Engineer: The target is the bacterial divalent-cation tolerance protein CutA: MSNNTDQLVEEGVLLVLVTCPMDQSEGIASSLLESKLAVCINIIPRVKSFYRWQGKVQQDNESLMLIKCSSDNYRALEESILDMHPYELPEIITVSVSGGLSDYLNWVLHPDKNKSE

The starting binder is a nanobody: QVQLQESGGGLVQPGGSLRLSCAASGFTFSDYNMSWVRQAPGEGREWVSYISQKLGFYYYARSVKGRFTIARDNVKNTLYLLMDSLKSDDTAVYYCAREIKATIRGEPSYHWGQGTQVTVSS

This is the structural model for those sequences.
């Protein structure tokens, strides 16, 4: 990040990171968008996951979902992911967005604001 | 014992409609995510539609979106697939599938029904 004074801090935008099996990522993403629980979702396929489980180092290939939503929507978003997700303990981690392009961040917070009807 | 019995398949003309049912028994139906999966002869499986256990979130394969509707009745322990505007490409055996979640990671597994044949005449 530069020391540019035009940096905007947009409160209430979250980046939510969720991993899932590759075959289910597009379905989950489309359901979240259609339910208006998220505004934009990037899917990174073929993420190699390494983790310790039951005393062993294991690995899998997954998709990583980068979900942008308002903080007001997060609890409903989390509930929907828990309901849909094929893991009993899914990876769901949030990061507060500290700044960015103001028009983009405003769109995430108010995605229907520019609609006439 | 977990049982999934599909019904409602048959022969239909292009543009026609069918309603598939999947009767579930041997488990608490409302605790499980459910799917429809289809397989044409000599082809791999194609995921058709999915519905979540509690909140009823759903999604569809792009090839059927707008034409197919998934629904569940947790009182009757029955999963449905309403198929409209059927095309010859929809000809397949349709399976009801119960998801068995992976604990922390890995591919989920599924309990499959016996399947019901859908044939769209060309």

Where do they meet?

Analyst: Numbering sequentially along each chain, the binder's CDR2 loop lies against a helical patch around target D83 and M84. CDR3 follows the target's P86 to L89 loop and reaches strand residues Y51, W53 and E62. All structures and outcomes here are a model's predictions, not laboratory measurements.

Engineer: The parent is our running best, initially this nanobody. What do the swaps S52→D and T103→H do?

Analyst: S52 hydrogen-bonds to target D83, while T103 rests on target W53 and pairs backbones with E88 and L89. The variant is predicted to bind far worse. It has no reliable pose, though repulsion between the new aspartate and target D83 is plausible.

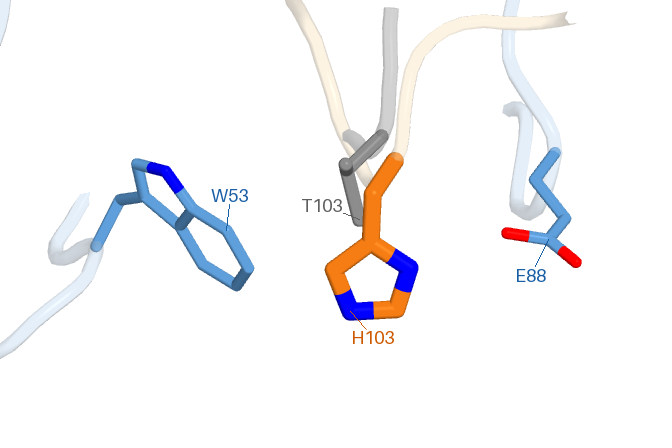
Binder T103→H near target W53 and E88, with the old side chain gray, the new one orange and target residues blue. Here and below, any dashes link polar atoms that lie close in one sampled model; a bond that most other predictions lack is treated as absent in the text.

Engineer: And Q53→M with R105→N?

Analyst: Q53, in CDR2, grazes target D83. R105, in CDR3, lies against target S49, Y51 and Y87, hydrogen-bonds to T19 and forms salt bridges with E62 and E91. These swaps are predicted to impair binding severely. Placement is uncertain, but short, neutral asparagine cannot supply those bridges.

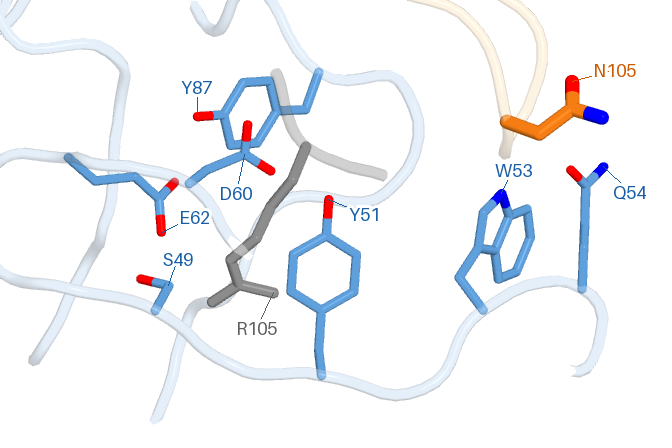
R105→N overlaid on the parent's pose, near target Y51, E62 and Y87.

Engineer: What about S52→F and R105→K?

Analyst: S52 sits against target D83 and M84, and R105 pairs with the target's glutamates. Predicted binding is worse, with no dependable pose. Lysine keeps the charge, so crowding by phenylalanine is the likelier cause.

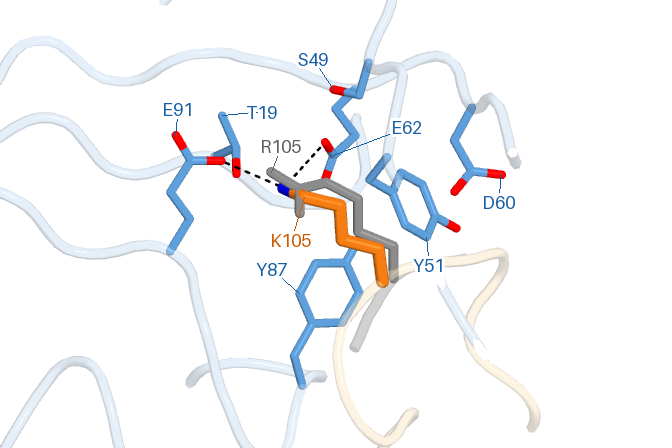
R105→K near target T19, E62 and E91.

Engineer: How do G56→F and T103→I fare?

Analyst: G56, in CDR2, skims target D83, and T103 touches target W53. The pair is predicted to impair binding. The new contacts are unclear; a ring may not fit where glycine sits, but either swap could be responsible.

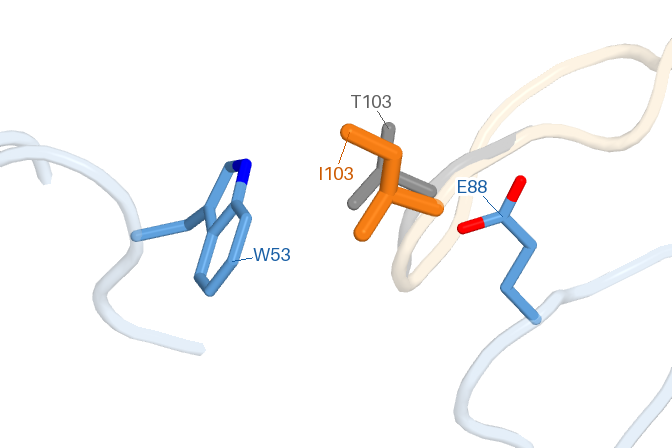
T103→I beside target W53 and E88.

Engineer: Suppose I104→F comes with R105→E?

Analyst: I104 leans on target W53, next to R105 and its salt bridges. This design is predicted to bind much worse. No trustworthy pose emerges, probably because the new glutamate repels target E62 and E91.

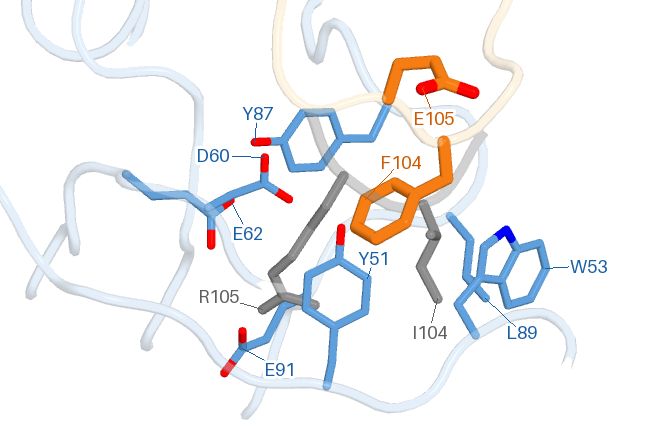
R105→E and I104→F on the parent's pose, near target W53, E62 and E91.

Engineer: What happens with A102→F and R105→F?

Analyst: A102 pairs backbones with target P86 and E88, while R105 meets both acids and tyrosines. Predicted binding suffers greatly, and the pose is unresolved. A ring might suit the tyrosines but would presumably leave the acids without a partner.

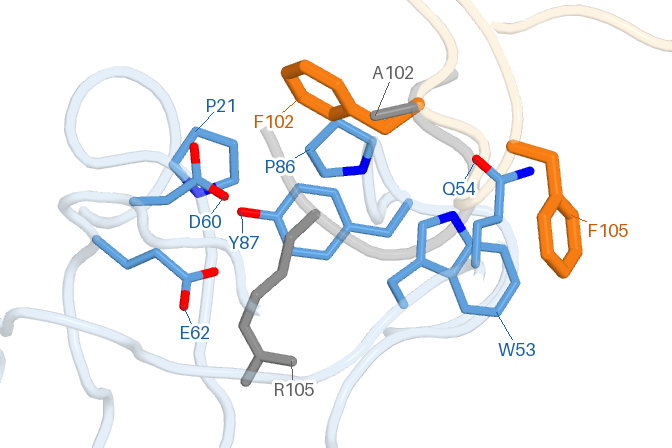
R105→F and A102→F on the parent's pose, near target E62, P86 and Y87.

Engineer: And L55→I with R105→Y?

Analyst: L55, in CDR2, contacts target E79 and D83, and R105 bonds to target T19 and the glutamates. The combination is predicted to bind far worse. With no settled pose, I can only infer that tyrosine's hydroxyl is no substitute for a positive charge.

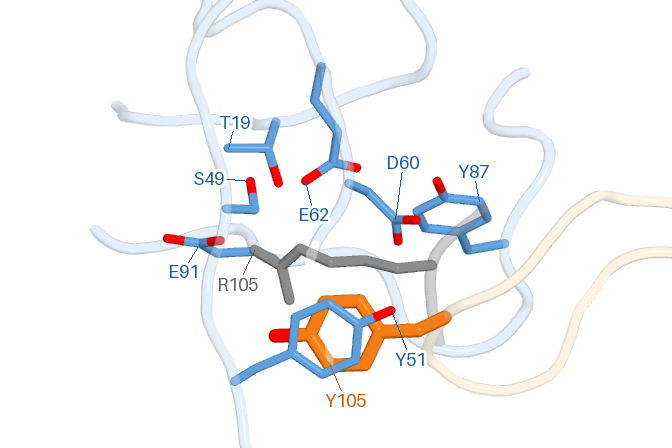
R105→Y near target T19, E62 and E91.

Engineer: What comes of Y58→T and E107→R?

Analyst: Y58 bonds to target S31 through its backbone, and E107, in CDR3, has no steady partner. Predicted binding is about unchanged, so the parent stays. T58 keeps the bond, which needs no ring. R107 gains a salt bridge to target D23, perhaps offset by binder N33 losing its bond to target D83.

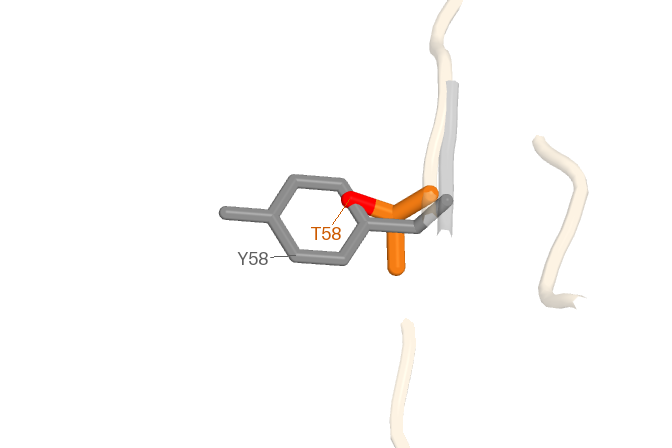
Y58→T, with no target residue close enough to draw.

Engineer: How about S52→D with I104→H?

Analyst: S52 donates a hydrogen bond to target D83, and I104 covers target W53. Together the swaps are predicted to impair binding sharply, leaving no credible pose. Both rounds with D52 fit repulsion between acids, though neither isolates it.

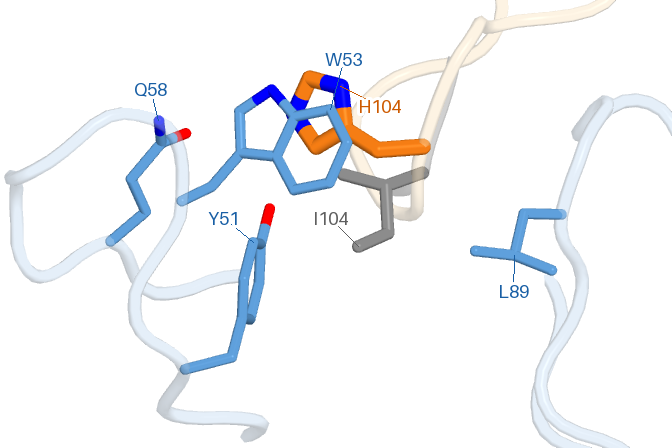
I104→H near target Y51, W53 and L89.

Engineer: What do F57→L and R105→K give?

Analyst: F57, in CDR2, spans target S35, L37, S80 and M84, while R105 occupies the acidic site. This variant is predicted to bind better and becomes the parent. L57 keeps target S80 and M84, and K105 retains all of arginine's partners. The contacts don't explain the gain, but lysine's fit here points to F52 as the earlier problem.

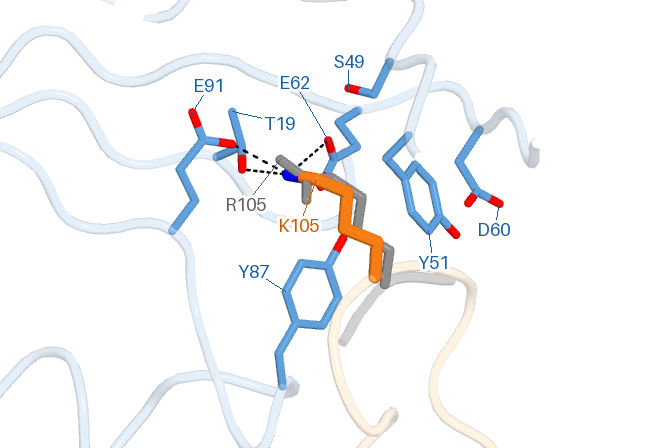
R105→K among target Y51, E62, Y87 and E91.

Engineer: From that parent, what about L55→N, L57→N and A102→N?

Analyst: L55 touches target D83, L57 meets S80 and M84, and A102 nestles against Y87. The trio is predicted to impair binding. N57 hydrogen-bonds to target S80 and D83, and N102 keeps its backbone pairing, but N55 makes little contact and binder Y50 loses its bond to target M84. New polar bonds apparently don't repay the lost contacts.

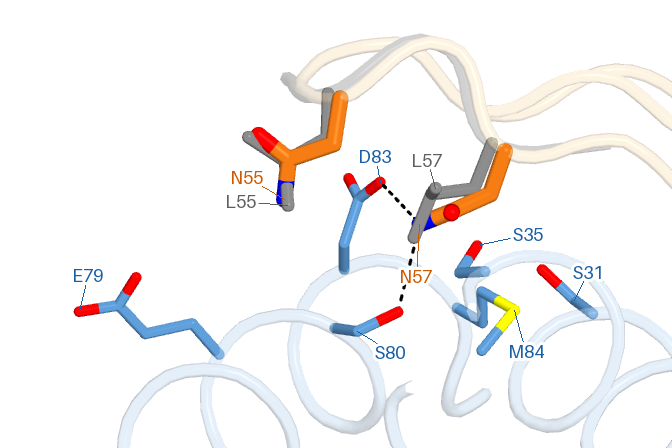
L57→N and L55→N near target S80, D83 and M84.

Engineer: And L57→S with A102→E?

Analyst: L57 gives target M84 a nonpolar neighbour, and A102 lies along target P86 to E88. The design is predicted to bind worse. S57 bonds to target D83 and E102 keeps alanine's contacts, but binder N33 and Y58 lose hydrogen bonds while G106 gains some. Position 57 may prefer a hydrophobic residue, or E102 may sit poorly near target E88.

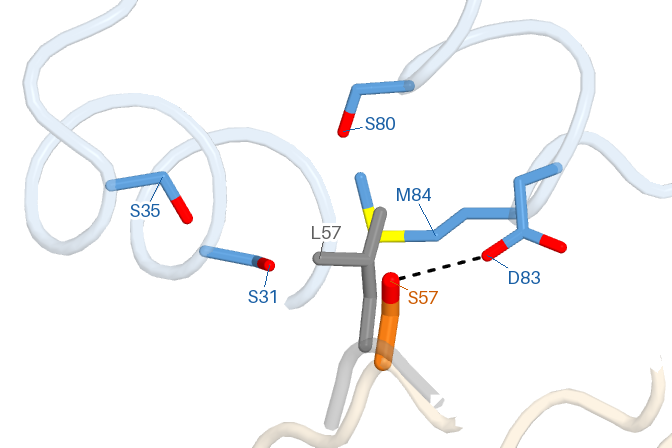
L57→S near target S80, D83 and M84.

Engineer: What follows from N33→V, K101→V and K105→Y?

Analyst: N33, in CDR1, bonds to the target backbone at D83, K101 does so at L82 and H85, and K105 bridges the glutamates. Predicted binding is far worse, with no convincing pose. Valine side chains cannot hydrogen-bond and tyrosine lacks the charge, so all three may contribute.

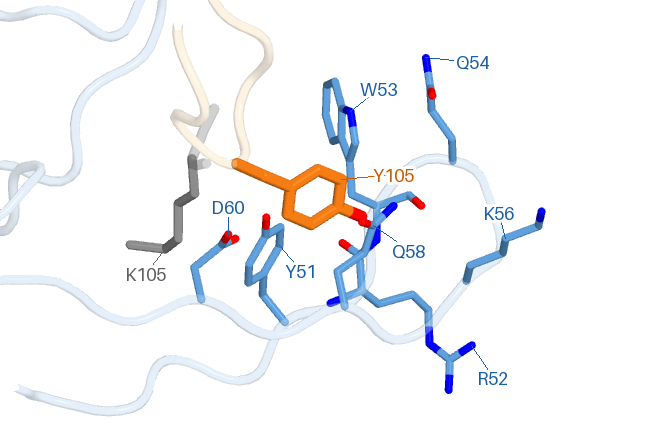
K105→Y on the parent's pose, near target Y51, W53 and D60.

Engineer: How do Y58→W and K105→T compare with the parent?

Analyst: Y58 holds target S31 by its backbone, and K105 reaches target E62 and E91. The swaps are predicted to impair binding heavily. The geometry is uncertain, but every variant lacking a positive charge at 105 fares similarly, which implicates threonine.

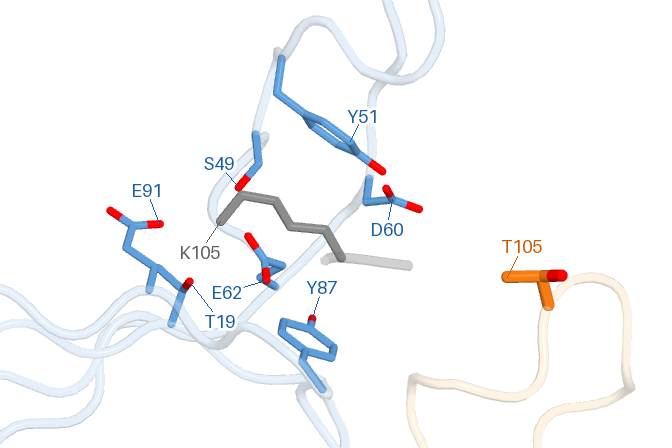
K105→T on the parent's pose, near target T19, E62 and E91.

Engineer: What about G106→S and E107→A?

Analyst: Both CDR3 residues brush target P21, and G106 also skims Y51, D60 and Y87. Predicted binding stays about level, and the parent is kept. S106 touches only lightly and A107 has no lasting contact, suggesting that small side chains matter little here.

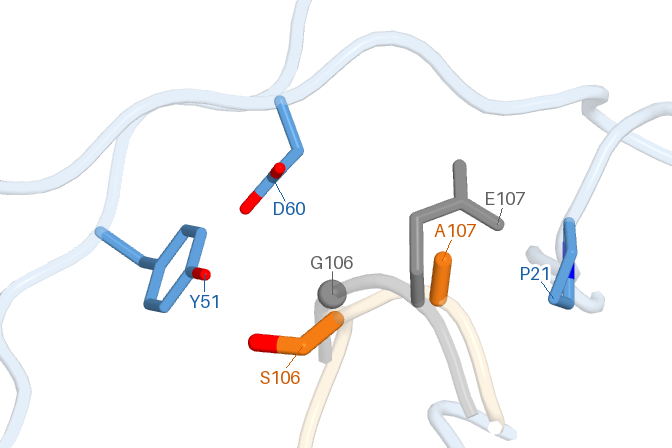
G106→S and E107→A near target P21, Y51 and D60.

Engineer: And Q53→R, E99→M and E107→Y?

Analyst: Q53 grazes target D83, E99 in CDR3 rests on target P86, and E107 just reaches P21. This round is predicted to improve binding, giving a new parent. M99 stays on P86, Y107 settles against P21, and R53 still hardly meets D83. Less polar side chains may suit the prolines, and a more positive binder may suit this acidic surface, but no swap is isolated.

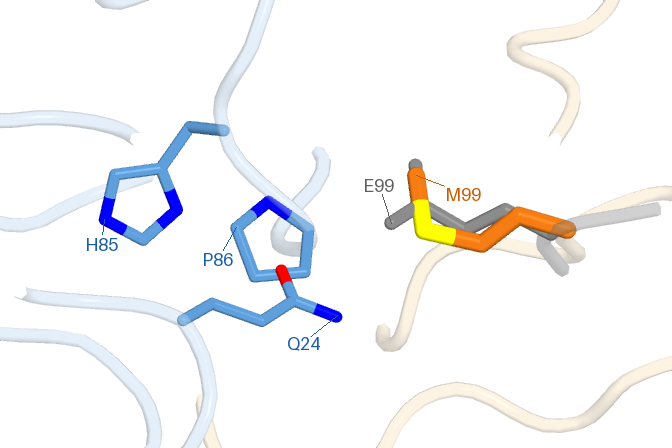
E99→M near target Q24, H85 and P86.

Engineer: What do T103→E and Y107→H do?

Analyst: In this parent, T103 only pairs backbones with target E88 and L89, and Y107 lies on target P21. The variant is predicted to bind better and is carried forward. E103 keeps the pairing and rests on target W53, while binder G106 gains a backbone bond to target D60. Those gains may outweigh H107 leaving P21 and binder R62 losing its salt bridge to target E26, though neither swap alone earns the credit.

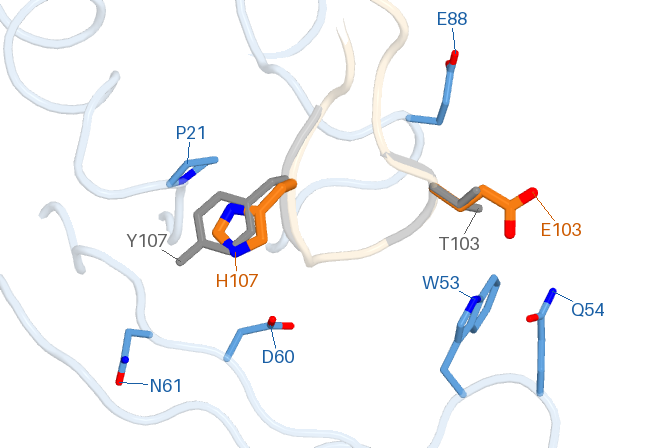
T103→E and Y107→H near target P21, W53, D60 and E88.

Engineer: Which design is best overall?

Analyst: That one, predicted to bind far better than the start, carries Q53→R, F57→L, E99→M, T103→E, R105→K and E107→H: QVQLQESGGGLVQPGGSLRLSCAASGFTFSDYNMSWVRQAPGEGREWVSYISRKLGLYYYARSVKGRFTIARDNVKNTLYLLMDSLKSDDTAVYYCARMIKAEIKGHPSYHWGQGTQVTVSS

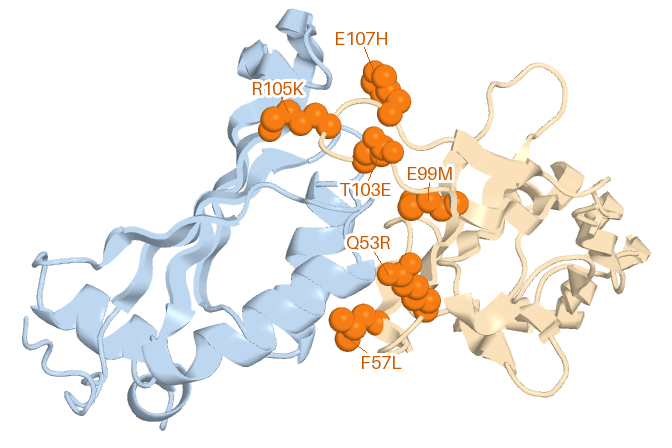
The final complex, with the target pale blue, the binder pale orange and side chains that differ from the start as orange spheres.

Engineer: So what does CutA want from a binder?

Analyst: The predictions chiefly favor a long, positive side chain at binder 105, facing target E62 and E91. They favor CDR3 backbone pairing through 102 and 103, flanked by K101 bonding to the target backbone and hydrophobic I104 on target W53. Around target D83 and M84, they favor small, polar S52, hydrogen bonds from N33 and Y50, and leucines at 55 and 57. Binder R53, M99 and E103 have support only in combination, while 107 tolerates variety. They disfavor a neutral or acidic 105 and, less certainly, an acidic or bulky 52 and polar replacements for the leucines.